Interviewer: The target is a polymerase nucleotidyl transferase domain-containing protein from Paenibacillus, possibly just one domain of it: MRSLKVADITTLSNNEKQAIILLKERLEQNFKLVKLIMFGSKARGDHNEHSDVDLMVLVEDPKTTEIREKLSELQFDVIMEQDAPLMSTIENYKNWLEEKDISLPFKDNIESEGVEIEI

The starting design is a 76-residue minibinder: MSEEKSEELLEQLEDKIERFLRRLERFMSKLIEKYRKKGANSPEDIETFLRIASTIVKRMPREFLESIADIIEKNQ

The predicted pose of the binder on its target:
């Protein structure tokens, strides 16, 4: 899986780039962020003008209802501020590595097509 | 499962449903308010509104289903 800076991801519009930068900053302030991975059509390059920006948020924090709700609120604020169609999912990094309670087809797709966001 | 345990489960489900509906209304209301203040009249503004509304609608049911699965897991 390649690692790129947001500025180098050519499938993203300017407001989408700004939204990912802002989201990453807020994730770092609120979670023990380990990785941020873009996947889906924007990562594959077969997107269209209506495609979402699909993100996997890997954290050391335990995956709880509170953690999912916190991500949801932060993401919706960024979506509204930047007019960007972010579609983020959060998972515990240890569970991700150990494949505990993780859909294997879903993980395989992300590992195969994903772009890790530097910083 | 005892009747007492089943009633506790139903109360938890009811709370999750009420919270889901409140959050959906809040997010949609904020979106509508934003576009009223902006004075959205152009095709571009309408397209952006629909794109963001679609993103909210795609995400909210998934979050709700995950919260229901948590309740079921906790009660086993």
């Amino acid at each position: 899986m390649r690692s790129l800076k947001v500025a180098d991801i050519t499938t993203l519009s300017n407001n989408e780039k700004q939204a990912i930068i802002l989201l990453k900053e807020r994730l770092e302030q609120n979670f023990k962020l380990v990785k941020l991975i873009m996947f889906g059509s924007k990562a594959r390059g077969d997107h269209n003008e209506h495609s979402d920006v699909d993100l996997m948020v890997l954290v050391e924090d335990p995956k709880t209802t509170e953690i999912r709700e916190k991500l949801s609120e932060l993401q919706f604020d960024v979506i509204m501020e930047q007019d960007a169609p972010l579609m983020s999912t959060i998972e515990n990094y240890k569970n991700w590595l150990e494949e505990k309670d993780i859909s294997l087809p879903f993980k395989d797709n992300i590992e195969s097509e994903g772009v890790e966001i530097e910083i | 499962m005892s009747e007492e345990k089943s009633e506790e489960l139903l109360e938890q489900l009811e709370d999750k449903i009420e919270r889901f509906l409140r959050r959906l209304e809040r997010f949609m209301s904020k979106l509508i308010e934003k576009y009223r203040k902006k004075g959205a009249n152009s095709p571009e503004d309408i397209e952006t509104f629909l794109r963001i509304a679609s993103t909210i609608v795609k995400r909210m049911p998934r979050e709700f289903l995950e919260s229901i699965a948590d309740i079921i897991e906790k009660n086993q």

How does it sit?

Designer: Two binder helices lie against the target's helical stretch from T65 to M80 and the neighboring loops and strands. The binder's F27, L31, I52 and I56 meet a hydrophobic patch around the target's F76, I79 and M80, with salt bridges on either side. No binder here has been made or tested; all structures and binding effects are computed.

Interviewer: Each round compares a binder mutation with the incumbent, the best design so far. Should we adopt I to E at position 52?

Designer: No, it is predicted to undermine binding. I52, on the second helix, packs against the target's I79, D83 and A84, and the glutamate variant has no reliable pose. A negative charge probably sits badly between hydrophobic groups and an aspartate.

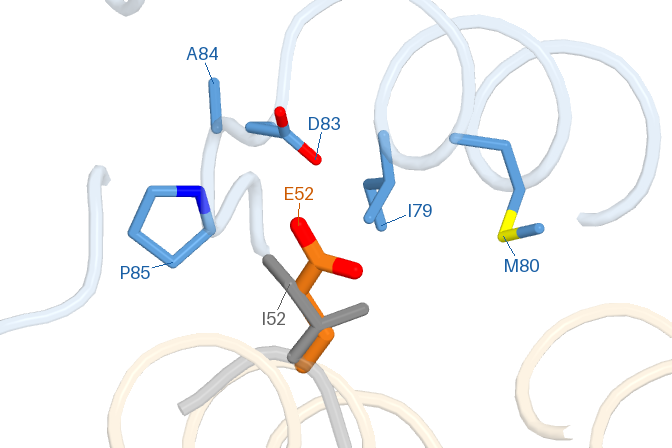
I to E at position 52 near the target's I79, D83 and A84, with the old side chain gray, the new one orange and target residues blue. Dashes in these pictures mark polar contacts in a single prediction; a bond that most other predictions lack is treated as absent in the text.

Interviewer: How would you categorize I to L at position 52?

Designer: Affinity-neutral in the model, so the incumbent stays. Leucine keeps those partners and adds the target's P85, while the binder's R59 and M60 lose touch with the target's F76. Hydrophobic character seems to matter more here than exact branching.

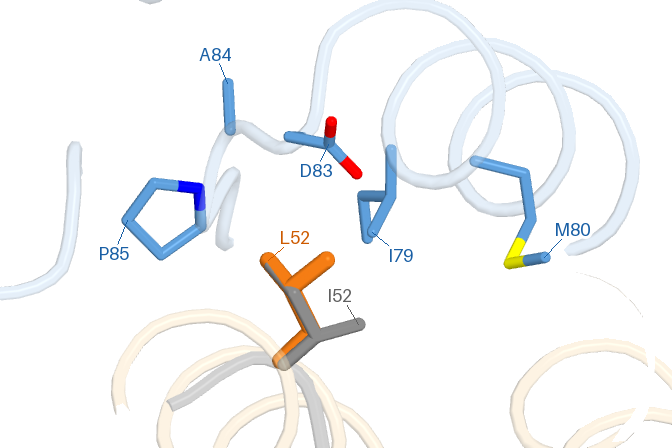
I to L at position 52, with the target's I79, D83, A84 and P85.

Interviewer: True or false: Y to F at position 35 changes binding very little.

Designer: True, as predicted, and the incumbent stands. Y35, on the first helix, hydrogen-bonds to the target's D83 through a hydroxyl that phenylalanine lacks. The bond may be dispensable, but the variant's pose is too uncertain to say.

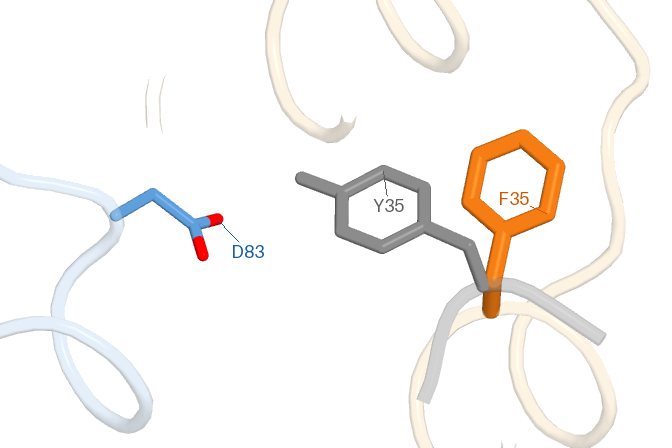
Y to F at position 35, beside the target's D83.

Interviewer: What happens if we go with R to S at position 26?

Designer: Predicted binding gets weaker. R26, on the first helix, forms a salt bridge with the target's E73. Serine is short and uncharged, so losing that bridge is a likely cause, though no dependable pose emerges.

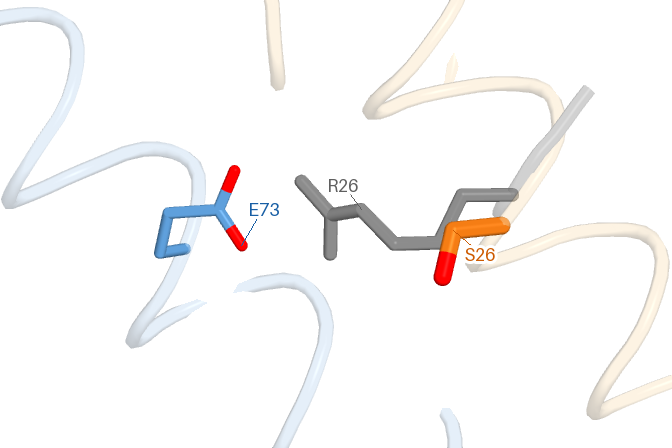
R to S at position 26, laid onto the incumbent's pose, with the target's E73.

Interviewer: Is binding lost with R to M at position 19?

Designer: No, it is expected to be preserved, with no gain to carry forward. R19, earlier on that helix, forms a salt bridge with the target's E69, which methionine only grazes. This bridge appears to matter less than the one from position 26.

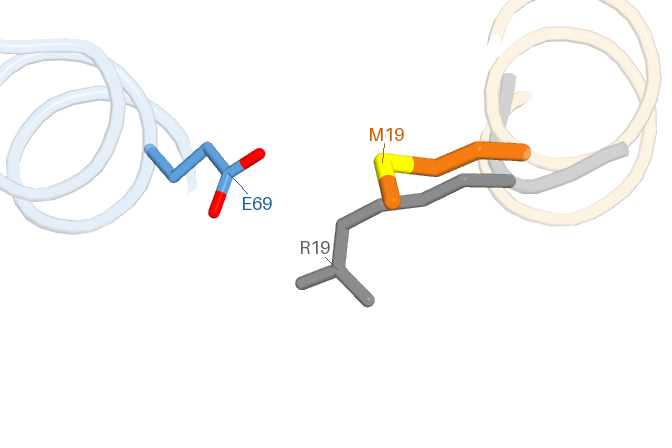
R to M at position 19, next to the target's E69.

Interviewer: With K to M at position 34, is binding tightened or loosened?

Designer: Loosened, going by the prediction. K34, on the first helix, hydrogen-bonds to the backbone of the target's M80 and pairs with its D83. The variant cannot be placed with confidence, but methionine lacks the charged amino group behind both interactions.

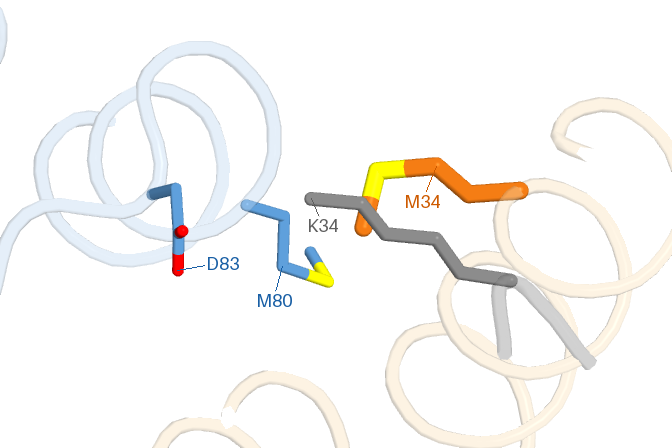
K to M at position 34, with the target's M80 and D83.

Interviewer: Should we take up K to D at position 34?

Designer: No, the model suggests it harms binding. Again the pose is unresolved. Aspartate cannot replace lysine's bonds, and it would probably repel the target's D83.

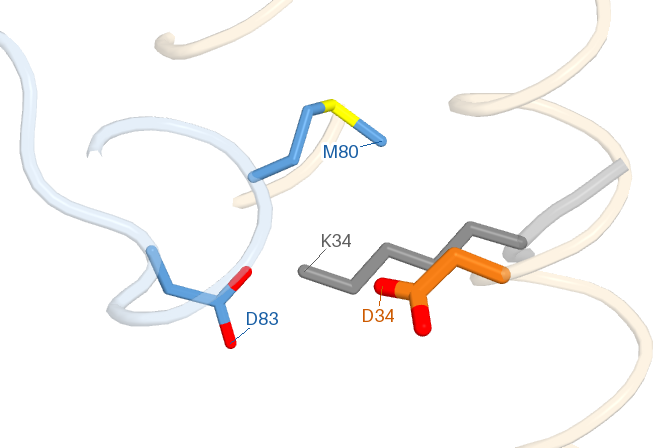
K to D at position 34, with the target's M80 and D83.

Interviewer: Which category fits E to V at position 63?

Designer: Affinity-reducing, by prediction. E63, on the second helix, hydrogen-bonds to the target's S72. Valine's side chain cannot do that, and its branching suits helices less well. Without a trustworthy pose, either explanation is tentative.

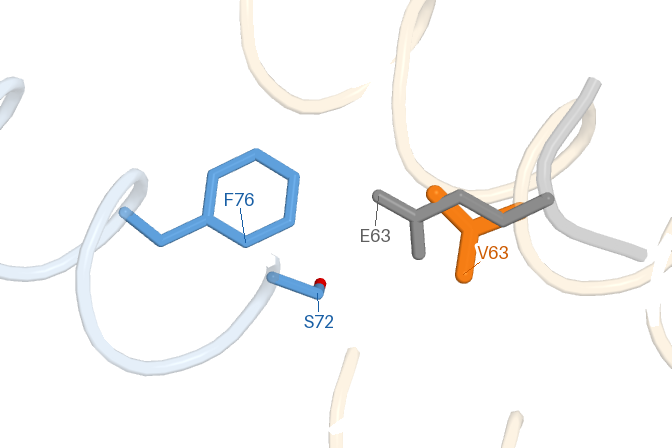
E to V at position 63, near the target's S72 and F76.

Interviewer: True or false: R to M at position 59 makes little difference.

Designer: False; predicted binding improves greatly, and this becomes the incumbent. R59, on the second helix, packs against the target's Q75, F76 and M87 and hydrogen-bonds to its S88 backbone. Methionine gives up F76 and that bond, keeps Q75 and M87, and adds S72. My inference is that this partly hydrophobic site prefers a flexible side chain with no charge to bury. Elsewhere, the binder's K30 gains packing on the target's F76 and its T55 bonds to the target's D52, but both also happen with the neutral mutations at 52 and 19.

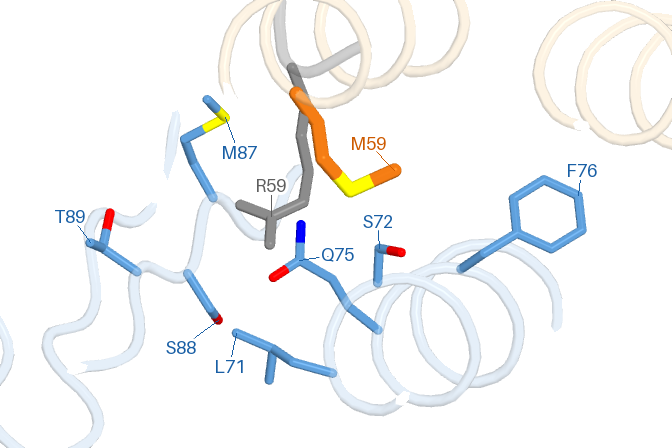
R to M at position 59, among the target's S72, Q75, F76, M87 and S88.

Interviewer: On that new incumbent, what follows from E to Q at position 63?

Designer: Modelled binding gets much weaker. In this incumbent, E63 packs against the target's R68 and E69 and hydrogen-bonds to both S72 and the E69 backbone. Glutamine retains only S72, and the binder's M59 and R62 lose contacts too. Since the shape hardly changes, the negative charge may be what matters, perhaps because the target's R68 is close.

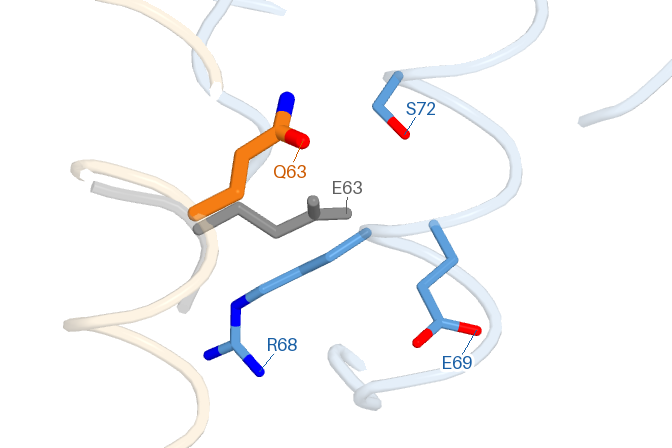
E to Q at position 63, with the target's R68, E69 and S72.

Interviewer: Do we lose binding with R to K at position 62?

Designer: No, it is predicted to hold about level, so we keep arginine. R62, on the second helix, hydrogen-bonds to the target's T89 and the S88 backbone. Lysine keeps the charge and the T89 bond, which seems sufficient.

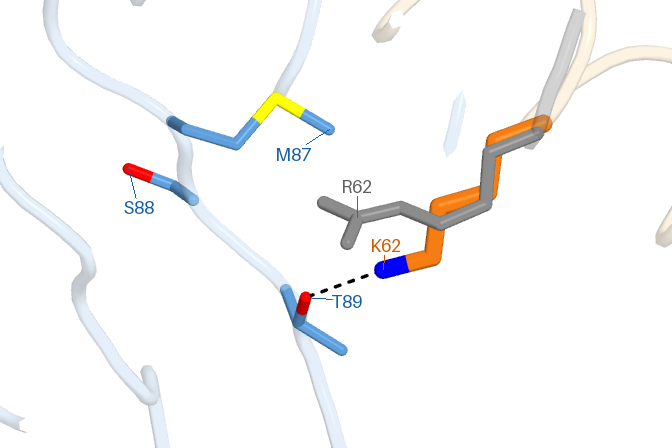
R to K at position 62, beside the target's M87, S88 and T89.

Interviewer: Does R to V at position 26 tighten or loosen binding?

Designer: It loosens it, by the look of the model. The salt bridge to the target's E73 disappears, and valine finds no lasting contact. A small hydrophobic group apparently has nothing within reach.

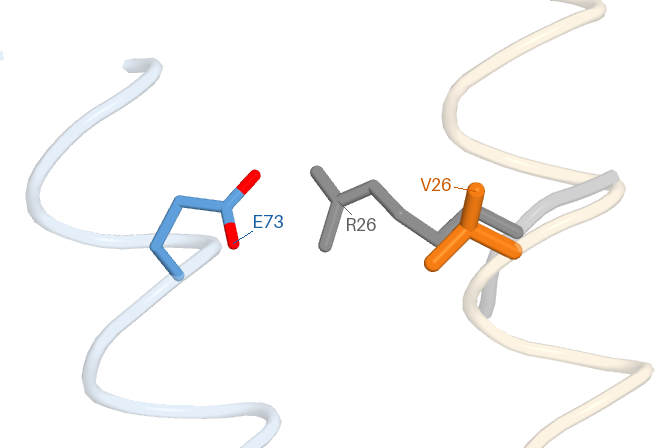
R to V at position 26, with the target's E73.

Interviewer: Should K to M at position 34 go in now that M59 is present?

Designer: No, it is predicted to undermine binding severely. Methionine still packs against the target's M80, as lysine does, but loses the backbone hydrogen bond and the D83 salt bridge. The binder's Y35 also lets go of the target's D83, and its R51 of the target's E16. Lysine's charged tip seems to steady this whole end of the interface.

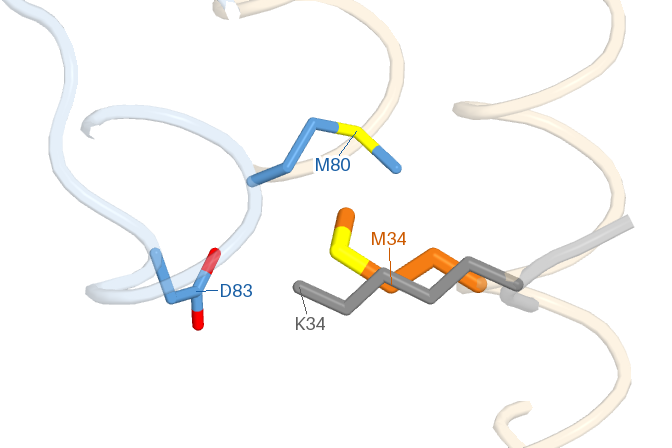
K to M at position 34 in the design carrying M59, with the target's M80 and D83.

Interviewer: How do you class R to H at position 26?

Designer: As affinity-reducing in the prediction. Histidine makes no persistent contact with the target. It is shorter than arginine and mostly uncharged at neutral pH, so, like serine and valine, it presumably cannot replace the bridge to the target's E73.

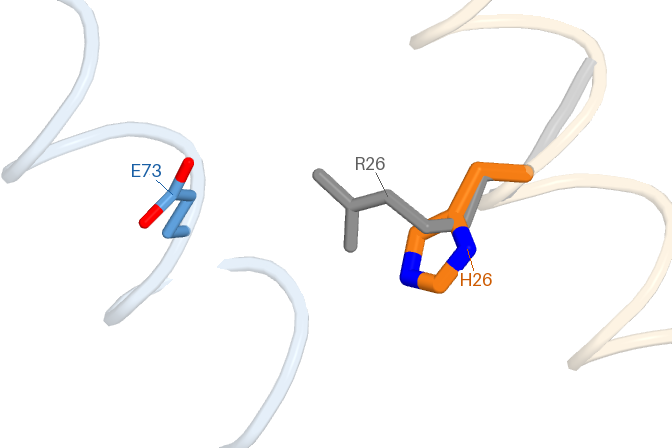
R to H at position 26, with the target's E73.

Interviewer: True or false: L to E at position 31 leaves binding much as it is.

Designer: False; computed binding deteriorates sharply. L31, on the first helix, rests against the target's M80, and the variant has no convincing pose. Glutamate would put a charge into a hydrophobic contact, which is probably costly.

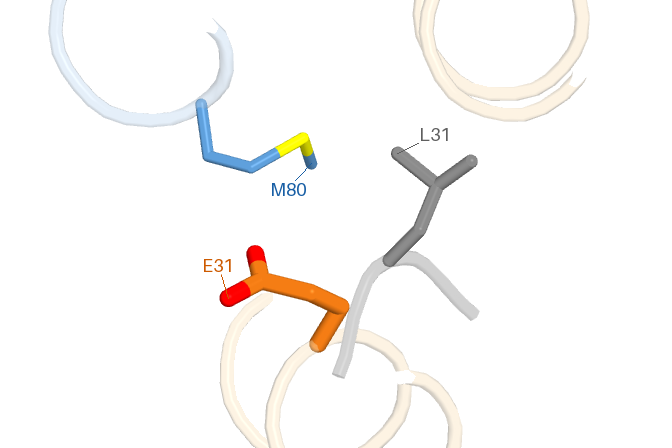
L to E at position 31, next to the target's M80.

Interviewer: What happens with E to Y at position 63?

Designer: Binding is predicted to weaken. Tyrosine packs against the target's R68, L71 and S72 and hydrogen-bonds to its S88 backbone, but gives up glutamate's bonds to S72 and E69. The new contacts apparently don't compensate. Like valine and glutamine, it removes the negative charge.

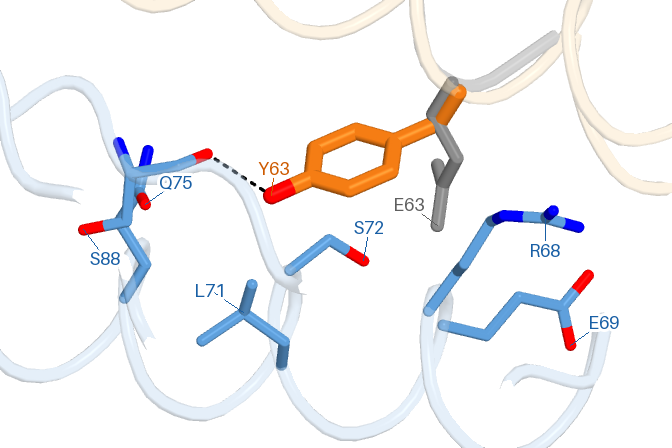
E to Y at position 63, among the target's R68, E69, L71, S72 and S88.

Interviewer: Is binding lost with T to V at position 55?

Designer: No, the model shows a large gain, and this becomes the incumbent. T55, on the second helix, packs against the target's P85 and hydrogen-bonds to its D52. Valine swaps the hydroxyl for a methyl, keeping the packing and dropping the bond. A nonpolar group may suit the proline's surroundings better, though the contacts alone don't explain so large a gain.

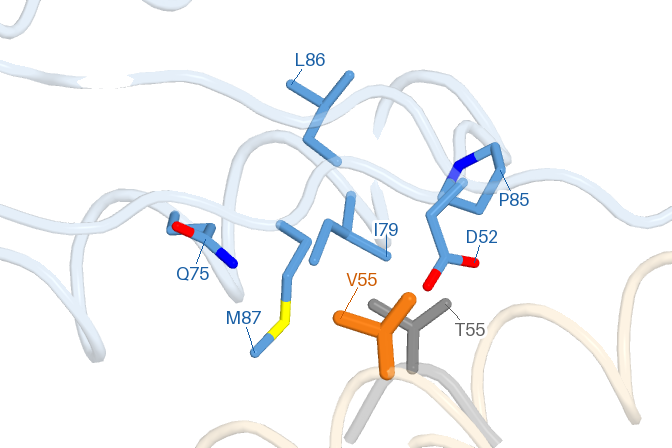
T to V at position 55, with the target's D52, I79, P85 and M87.

Interviewer: Which design comes out best overall?

Designer: The one carrying R to M at position 59 and T to V at position 55. It is predicted to bind far better than the start, with a confidently modelled interface.

Its sequence is: MSEEKSEELLEQLEDKIERFLRRLERFMSKLIEKYRKKGANSPEDIETFLRIASVIVKMMPREFLESIADIIEKNQ

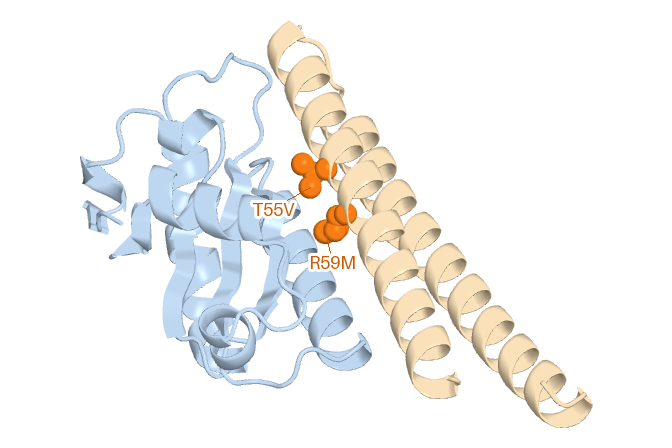
The whole final complex, with the target pale blue, the binder pale orange and the side chains that differ from the start as orange spheres.

Interviewer: So what does this target want from a binder?

Designer: The predictions favor a nonpolar center: leucine at binder position 31 against the target's M80, isoleucine or leucine at 52 against its I79, valine at 55 on its P85, and methionine at 59 by its Q75 and M87. The binder's F27 and I56 cover the target's F76, though neither is varied here.

Around that center, they favor particular charges: arginine at 26 for the target's E73, lysine at 34 for its D83 and M80 backbone, and glutamate at 63 near its R68 and S72. Position 19 tolerates methionine, 62 tolerates lysine and, less certainly, 35 tolerates phenylalanine. They argue against putting glutamate at 31 or 52, and against giving up the charges at 26, 34 or 63, even for a side chain of similar shape.